Substitutions in a minibinder against Ycf54

The target is Ycf54 from Phaeophyceae.

Target sequence: MKIKKSVTTTYYFILASDKFLLKDEPLEEVLRERVQHYQRVEKSIDFWLVQSPQFYTSDEFSYLRINLPNISECTAIISTEKSFITWLKLRFNNVAVGHFLAPTNEIPNPLGSY

Starting binder sequence: NEEEEDEEEDEGVPGDLVREKKRMKALIKEIIKAADPKDVEQQDQIDLYMAYREQFVKNLRKGNFIKARSILREFIEELKEAQ

Modelled complex:
């Protein structure tokens, strides 16, 4: 019998400055094309754009904050689909990449924004 | 043909990387042929392999061979994990 608990899952992400992701790169077009693809195959959305992501304050990402210390100037693309995040990493080349477990005490809302 | 285009782009590229480019393209082509065009997960995986190929080729064209070798290593790891 399975004990009923809050189930954590792995979220994958790319992260970069707002300027890079929202202004310099064609991110909106890339995400729009993926939404259209999901609509055609009737797949539920499993990726999200999150500005000022709450997960970034976690201690496990302190090494990233050395180069990108201001959370209010960061944007993440978060997904439960590892392959999509890997694909984005390959497309955008100069982004931070990682993953985290959520919900946890440190990251109670994986999609939270400040 | 695809091979003709690649030959003009290979000037100055280390010979082992030229061979790996041909192997990567051939392998991806075989994967595409074996895949079910209606299987979304297989098609998403193919899109990922195509992205690896694109980045590998771009870095070869830029002469960034250290990065190209890193991309190739990651591609091989991805193939092993897909089994």
């Amino acid at each position: 019998m399975k004990i009923k608990k809050s189930v954590t899952t792995t979220y994958y992400f790319i992260l970069a400055s707002d300027k890079f992701l929202l202004k310099d790169e064609p991110l909106e077009e890339v995400l729009r094309e993926r939404v259209q693809h999901y609509q055609r195959v009737e797949k539920s959305i499993d990726f999200w754009l999150v500005q000022s992501p709450q997960f970034y304050t976690s201690d496990e990402f302190s090494y990233l904050r050395i180069n990108l210390p201001n959370i209010s100037e960061c944007t993440a693309i978060i997904s439960t689909e590892k392959s999509f995040i890997t694909w984005l990493k390959l497309r955008f080349n100069n982004v931070a990449v990682g993953h985290f477990l959520a919900p946890t005490n440190e990251i109670p809302n994986p999609l939270g924004s400040y | 043909n695809e091979e003709e285009e690649d030959e003009e782009e290979d000037e100055g590229v280390p010979g082992d990387l030229v061979r790996e480019k041909k192997r990567m393209k051939a392998l991806i082509k075989e994967i595409i042929k074996a895949a079910d065009p209606k299987d979304v997960e297989q098609q998403d995986q193919i899109d990922l392999y195509m992205a690896y190929r694109e980045q590998f080729v771009k870095n070869l064209r830029k002469g960034n061979f250290i990065k190209a070798r890193s991309i190739l290593r990651e591609f091989i790891e991805e193939l092993k994990e897909a089994q």

All structures and binding effects here are computed rather than measured, and they may be mistaken.

The first variant puts Val40Arg, Asp44Asn and Ala51Ser into the binder's third helix, and predicted binding deteriorates sharply relative to the starting design. Val40 originally rests on target Val41, Ala51 rests on target Trp87 and Leu90, and Asp44 only grazes the target. The variant cannot be placed reliably, perhaps because two nonpolar contacts turn polar.

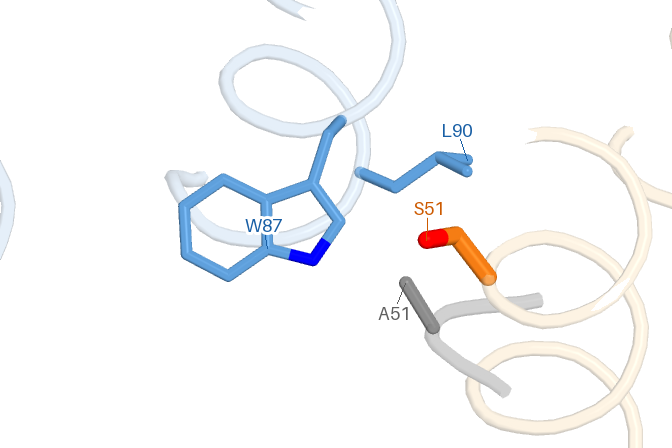
Ala51Ser beside target Trp87 and Leu90, with the old side chain gray, the new one orange and target residues blue. In every panel, a dashed line is a polar contact in that particular model; a bond that most other predictions lack is treated as absent in the text.

The Val40Ile and Glu81Arg variant is built from the running best, still the starting design, and is predicted to be the weaker binder. Isoleucine adds bulk where valine meets target Val41, while arginine brings a positive charge near target Lys82. Either could hurt, but the binding mode is too uncertain to tell.

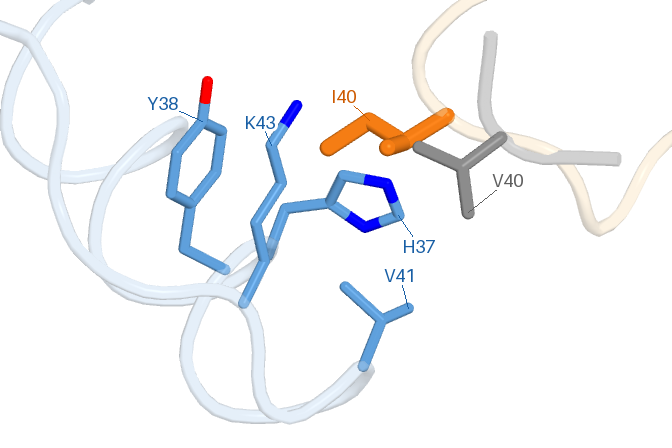
Val40Ile with target His37, Tyr38, Val41 and Lys43.

Applied to the fourth helix, Lys67Glu and Glu74Asp are predicted to be detrimental to binding. Binder Lys67 hardly reaches target Asn93, but Glu74 forms a salt bridge with target Lys89. No dependable complex emerges. Aspartate keeps the charge but is one carbon shorter, so reach may matter.

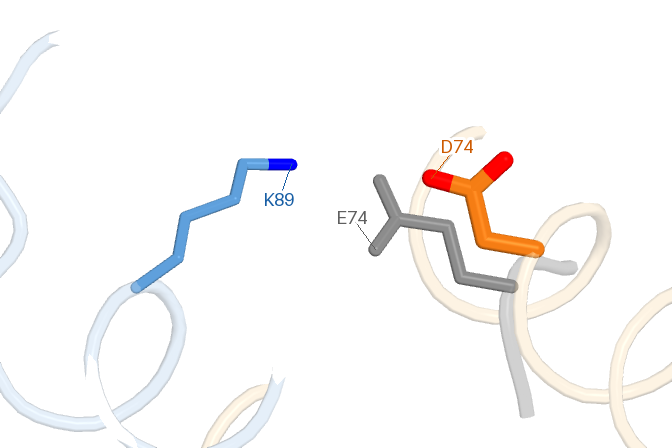
Glu74Asp with target Lys89.

The predicted affinity conferred by Asp47Met, Glu74Gln and Glu81Ser trails that of the running best. The three binder acids lie by target Trp87, Lys89 and Lys82, respectively, with only Glu74 firmly engaged. The new contacts are unresolved, but glutamine, though similar in length to glutamate, lacks the charge for a salt bridge.

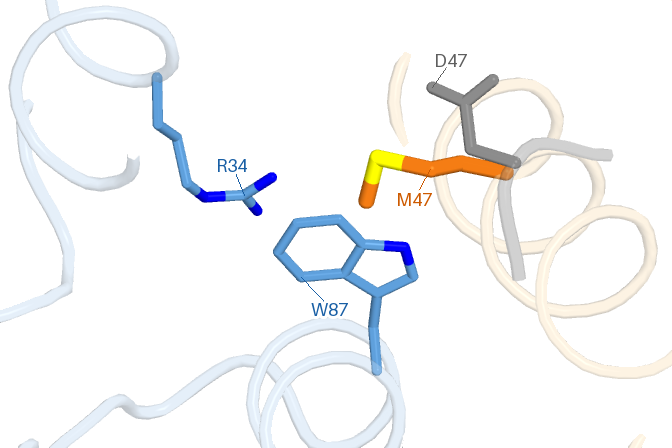
Asp47Met with target Arg34 and Trp87.

With Leu48Ser and Ala51Phe, the modelled binder appears to bind far less tightly. Binder Leu48 normally nestles against target Ser83, Thr86 and Trp87. Serine gives up most of that nonpolar surface, and a rigid ring at 51 may crowd target Trp87 and Leu90, although the variant's placement is unclear.

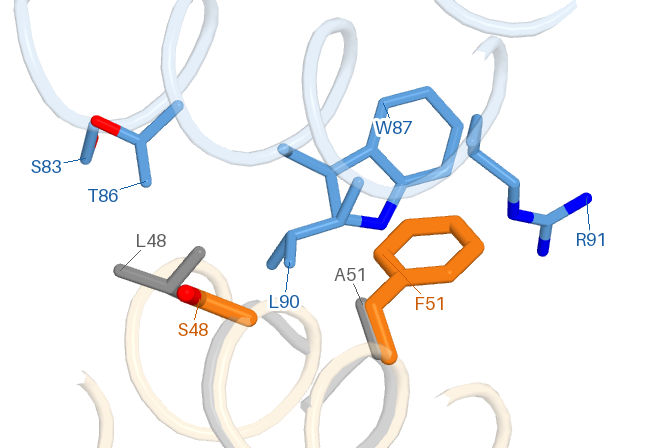
Leu48Ser and Ala51Phe laid onto the earlier pose, with target Ser83, Thr86, Trp87, Leu90 and Arg91.

The next change is Lys38Leu with Ala51Met, and the predicted hold on the target becomes much tighter. Binder Met51 keeps alanine's contacts with target Trp87 and Leu90 and extends to Arg91, while binder Asp44 gains a salt bridge with target Arg34. Loop position 38 makes no lasting contact before or after. A flexible, nonpolar methionine plausibly fills space that alanine leaves empty, though its effect is not isolated. Both substitutions enter the running best.

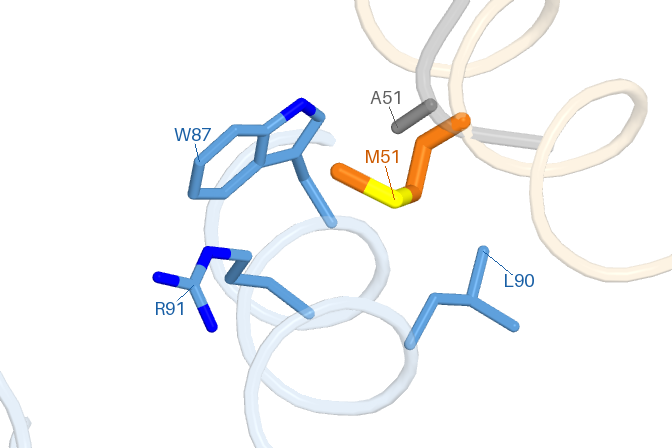
Ala51Met with target Trp87, Leu90 and Arg91.

For Leu48Phe, Tyr52Phe and Glu74Asp, predicted binding falls steeply relative to the new running best. Binder Tyr52 lies against target Thr86 and Leu90, beside the Leu48 contact. The variant removes its hydroxyl, enlarges residue 48 and shortens the partner of target Lys89. With no trustworthy structure, these effects cannot be separated.

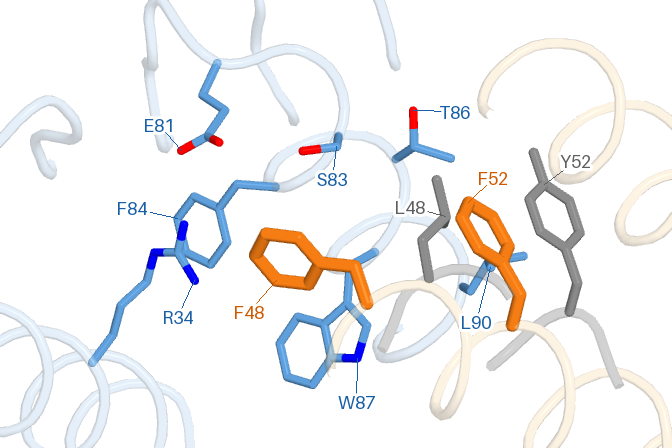
Leu48Phe and Tyr52Phe with target Arg34, Glu81, Ser83, Phe84, Thr86, Trp87 and Leu90.

Built from the running best, the Val40Ser, Asp44Ile and Asp47Gln variant is expected to be much the weaker binder. Isoleucine cannot replace the salt bridge from Asp44 to target Arg34, and serine offers target Val41 less nonpolar surface. Asp47 has little contact to lose. The variant finds no well-defined position on the target.

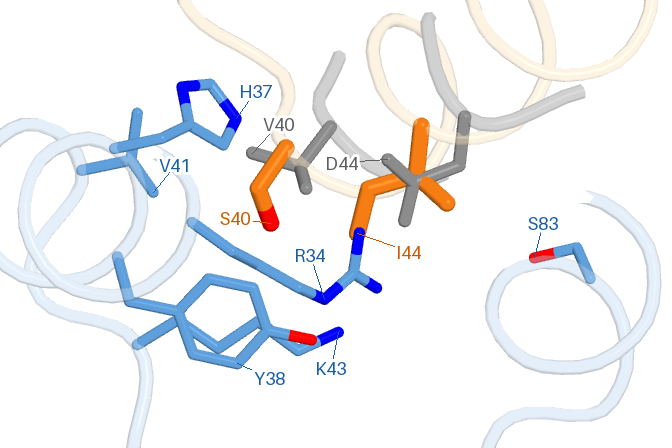
Asp44Ile and Val40Ser with target Arg34, His37, Tyr38, Val41, Lys43 and Ser83.

Leu48Phe, Glu74Arg and Glu81Lys are predicted to be highly detrimental. In the running best, binder Glu74 and Glu81 pair with target Lys89 and Lys82. Reversing both charges would turn attraction into repulsion, on top of any crowding at 48, and no credible complex is obtained.

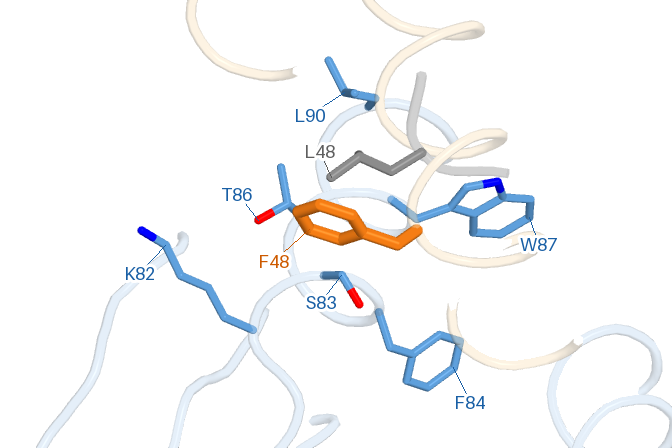
Leu48Phe laid onto the earlier pose, with target Lys82, Ser83, Phe84, Thr86, Trp87 and Leu90.

The computed affinity with Ile46Val and Met50Lys falls far short of the running best. Neither third-helix position holds the target before or after. Yet the binder shifts, its Tyr52 leaves target Thr86, and its Glu81 loses target Lys82. The original side chains may support the binder's own fold.

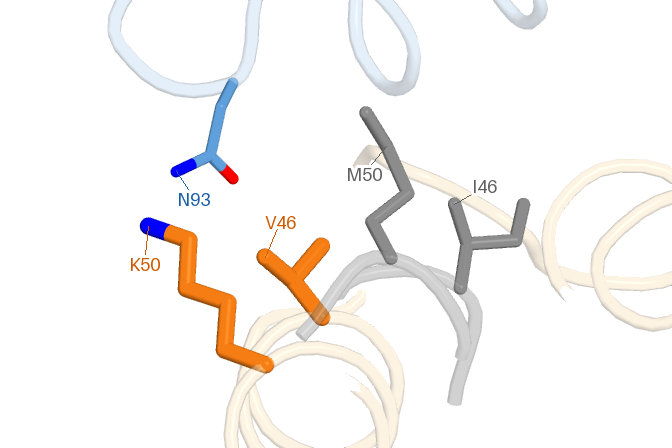
Met50Lys and Ile46Val with target Asn93, the old binder laid onto the new pose.

With Ile46Val and Arg73Lys, the binder is predicted to bind much less tightly. Both substitutions are conservative, and neither original residue steadily touches the target, yet the docking becomes uncertain. Direct contacts do not explain this result.

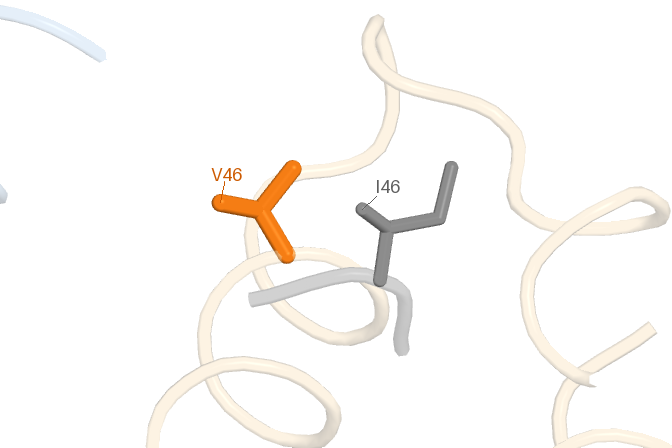
Ile46Val laid onto the earlier pose, with no target residue close enough to draw.

When the change is Asp44Tyr, Leu48Gln and Glu81Tyr, the predicted hold is far looser. The binder adopts a different pose, in which positions 44 and 48 no longer engage the target and Tyr81 lies on target His37. That new contact seems a poor exchange for two salt bridges and the leucine's packing.

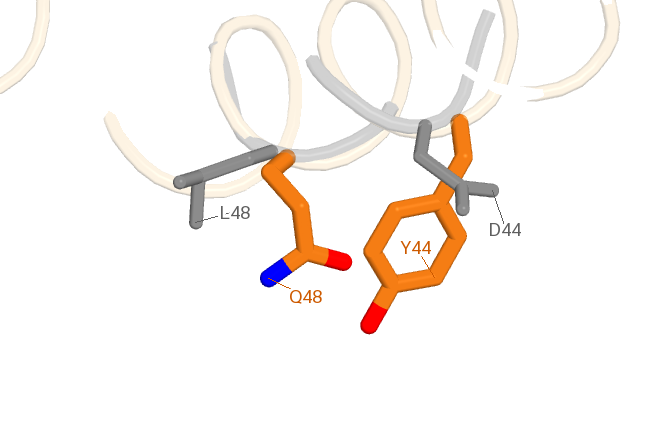
Leu48Gln and Asp44Tyr, the old binder laid onto the new pose, with no target residue close enough to draw.

For Asp44Glu, Met51Ala and Gln55Ala, predicted binding deteriorates. Binder Glu44 hydrogen-bonds to target His37 instead of pairing with Arg34, and Ala51 no longer reaches target Arg91. Ala55 still touches target Leu90 but cannot make glutamine's hydrogen bond to its backbone. The bridge from binder Glu81 to target Lys82 also disappears, so several losses may add up.

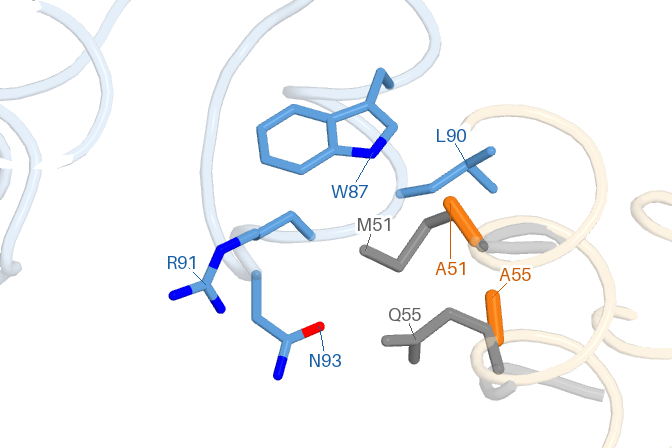
Met51Ala and Gln55Ala with target Trp87, Leu90, Arg91 and Asn93.

The Glu9Gly and Arg73Lys variant is predicted to be about as strong a binder as the running best, which stays in place. Neither the loop position nor the helix position engages the target, before or after. Since Arg73Lys is tolerated here, Ile46Val is the likelier cause of their earlier joint loss.

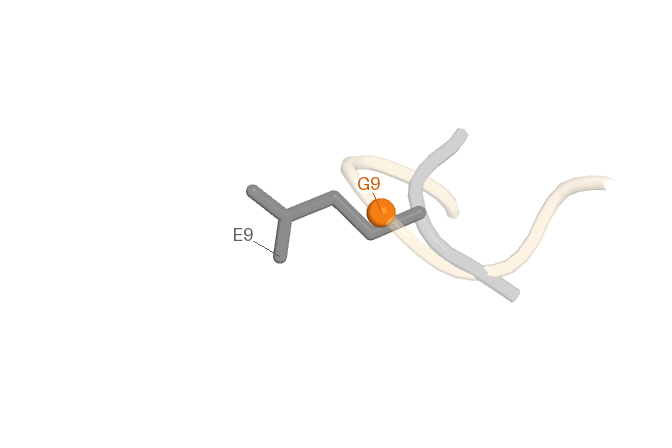
Glu9Gly, with no target residue close enough to draw.

Ile46Val, Met51Ala and Lys62Leu are predicted to be severely detrimental. Of the three binder residues replaced, only Met51 rests on the target, and the variant has no reliable placement. Trimming the methionine probably costs packing, while Ile46Val again accompanies a large drop.

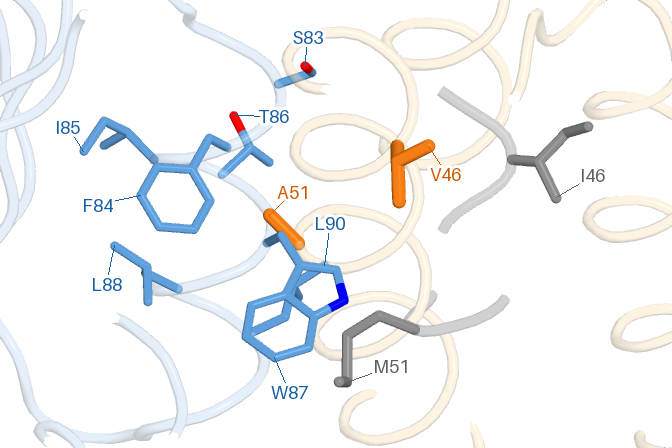
Met51Ala and Ile46Val laid onto the earlier pose, with target Ser83, Phe84, Ile85, Thr86, Trp87, Leu88 and Leu90.

The expected affinity from Val40Ala, Leu48Ile and Glu74Pro lags far behind the running best. The new contacts cannot be established. Alanine shrinks the surface facing target Val41, isoleucine changes the branching against target Trp87, and proline both removes the partner of target Lys89 and tends to break helices.

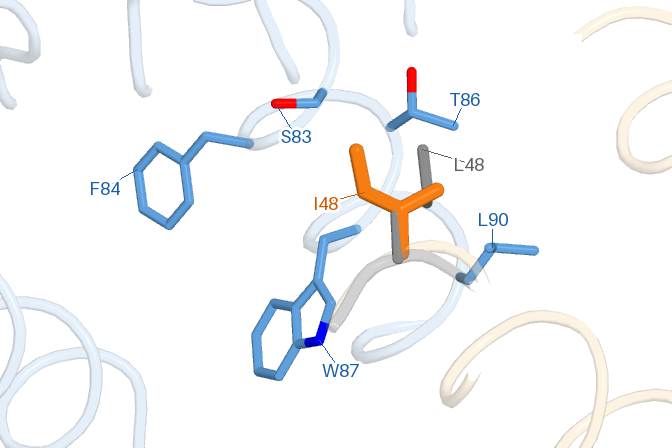
Leu48Ile laid onto the earlier pose, with target Ser83, Phe84, Thr86, Trp87 and Leu90.

With Glu9Gly, Ile31Thr and Ile71Leu, the modelled binder appears to bind more tightly. Position 9 and second-helix position 31 remain out of contact, while Leu71 in the fourth helix now brushes target Leu90. Binder Val40 moves from target Val41 to Tyr38 and Lys43, and binder Gln55 stops packing against target Leu90. A subtle resettling may be responsible, but the contacts single out no substitution. All three join the running best.

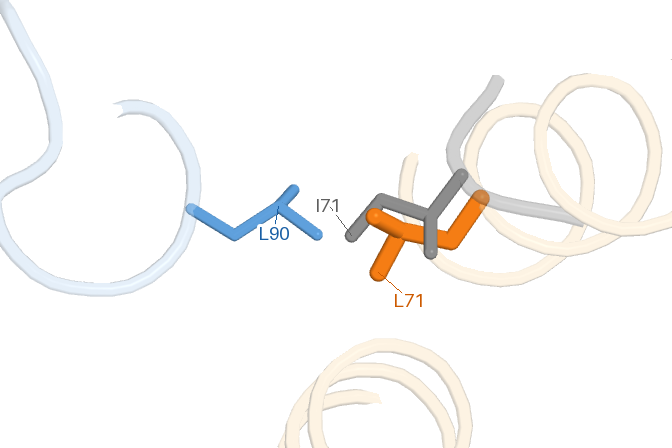
Ile71Leu with target Leu90.

Changing to Glu41Ala, Glu74Ile and Glu81Leu makes the predicted hold much looser. Binder Glu41 sits near the like-charged target Glu81, so alanine could relieve repulsion. However, the other two substitutions remove the acids paired with target Lys89 and Lys82, which may outweigh any relief. The complex is left poorly defined.

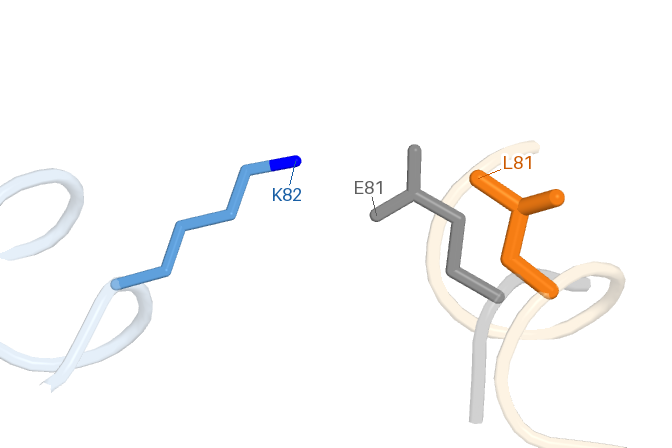
Binder Glu81Leu laid onto the earlier pose, with target Lys82.

For Asp47Phe and Leu48Arg, predicted binding deteriorates greatly. Binder Asp47 only skims target Trp87, whereas Leu48 sits against it and its neighbors Ser83 and Thr86. No convincing arrangement is found, and a long, charged arginine probably suits that snug site poorly.

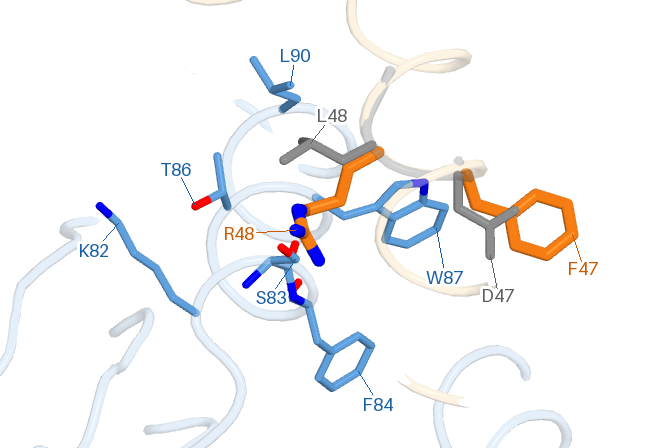
Leu48Arg and Asp47Phe laid onto the earlier pose, with target Lys82, Ser83, Phe84, Thr86, Trp87 and Leu90.

The best design overall carries Glu9Gly, Ile31Thr, Lys38Leu, Ala51Met and Ile71Leu. It is predicted to bind far better than the start, with a confidently modelled interface.

Final binder sequence: NEEEEDEEGDEGVPGDLVREKKRMKALIKETIKAADPLDVEQQDQIDLYMMYREQFVKNLRKGNFIKARSLLREFIEELKEAQ

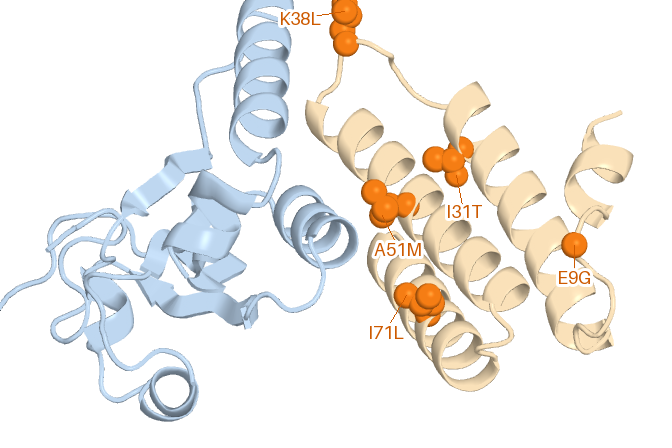
The final complex, with the target pale blue, the binder pale orange and side chains that differ from the start as orange spheres.

The predictions favor a nonpolar center on the binder's third helix, covering target Thr86, Trp87 and Leu90. That means leucine at 48, flexible methionine at 51 reaching target Arg91, and tyrosine at 52. Every variant replacing Leu48 fares much worse, whether the replacement is polar, aromatic or differently branched. At one edge, binder Leu38 meets target Val41, and binder Val40 meets target Tyr38 and Lys43.

Around this center, the predictions favor acids of the appropriate length: binder Asp44 for target Arg34, Glu74 for target Lys89, and Glu81 for target Lys82. Binder Glu41 and Asp44 remain near the like-charged target Glu81, with no evidence that neutralizing them helps.

The computed results argue against removing or reversing those salt bridges, shrinking Met51, replacing Val40, or trimming Ile46, which seems to matter without touching the target. Because every variant combines substitutions, these preferences are inferences from recurring patterns.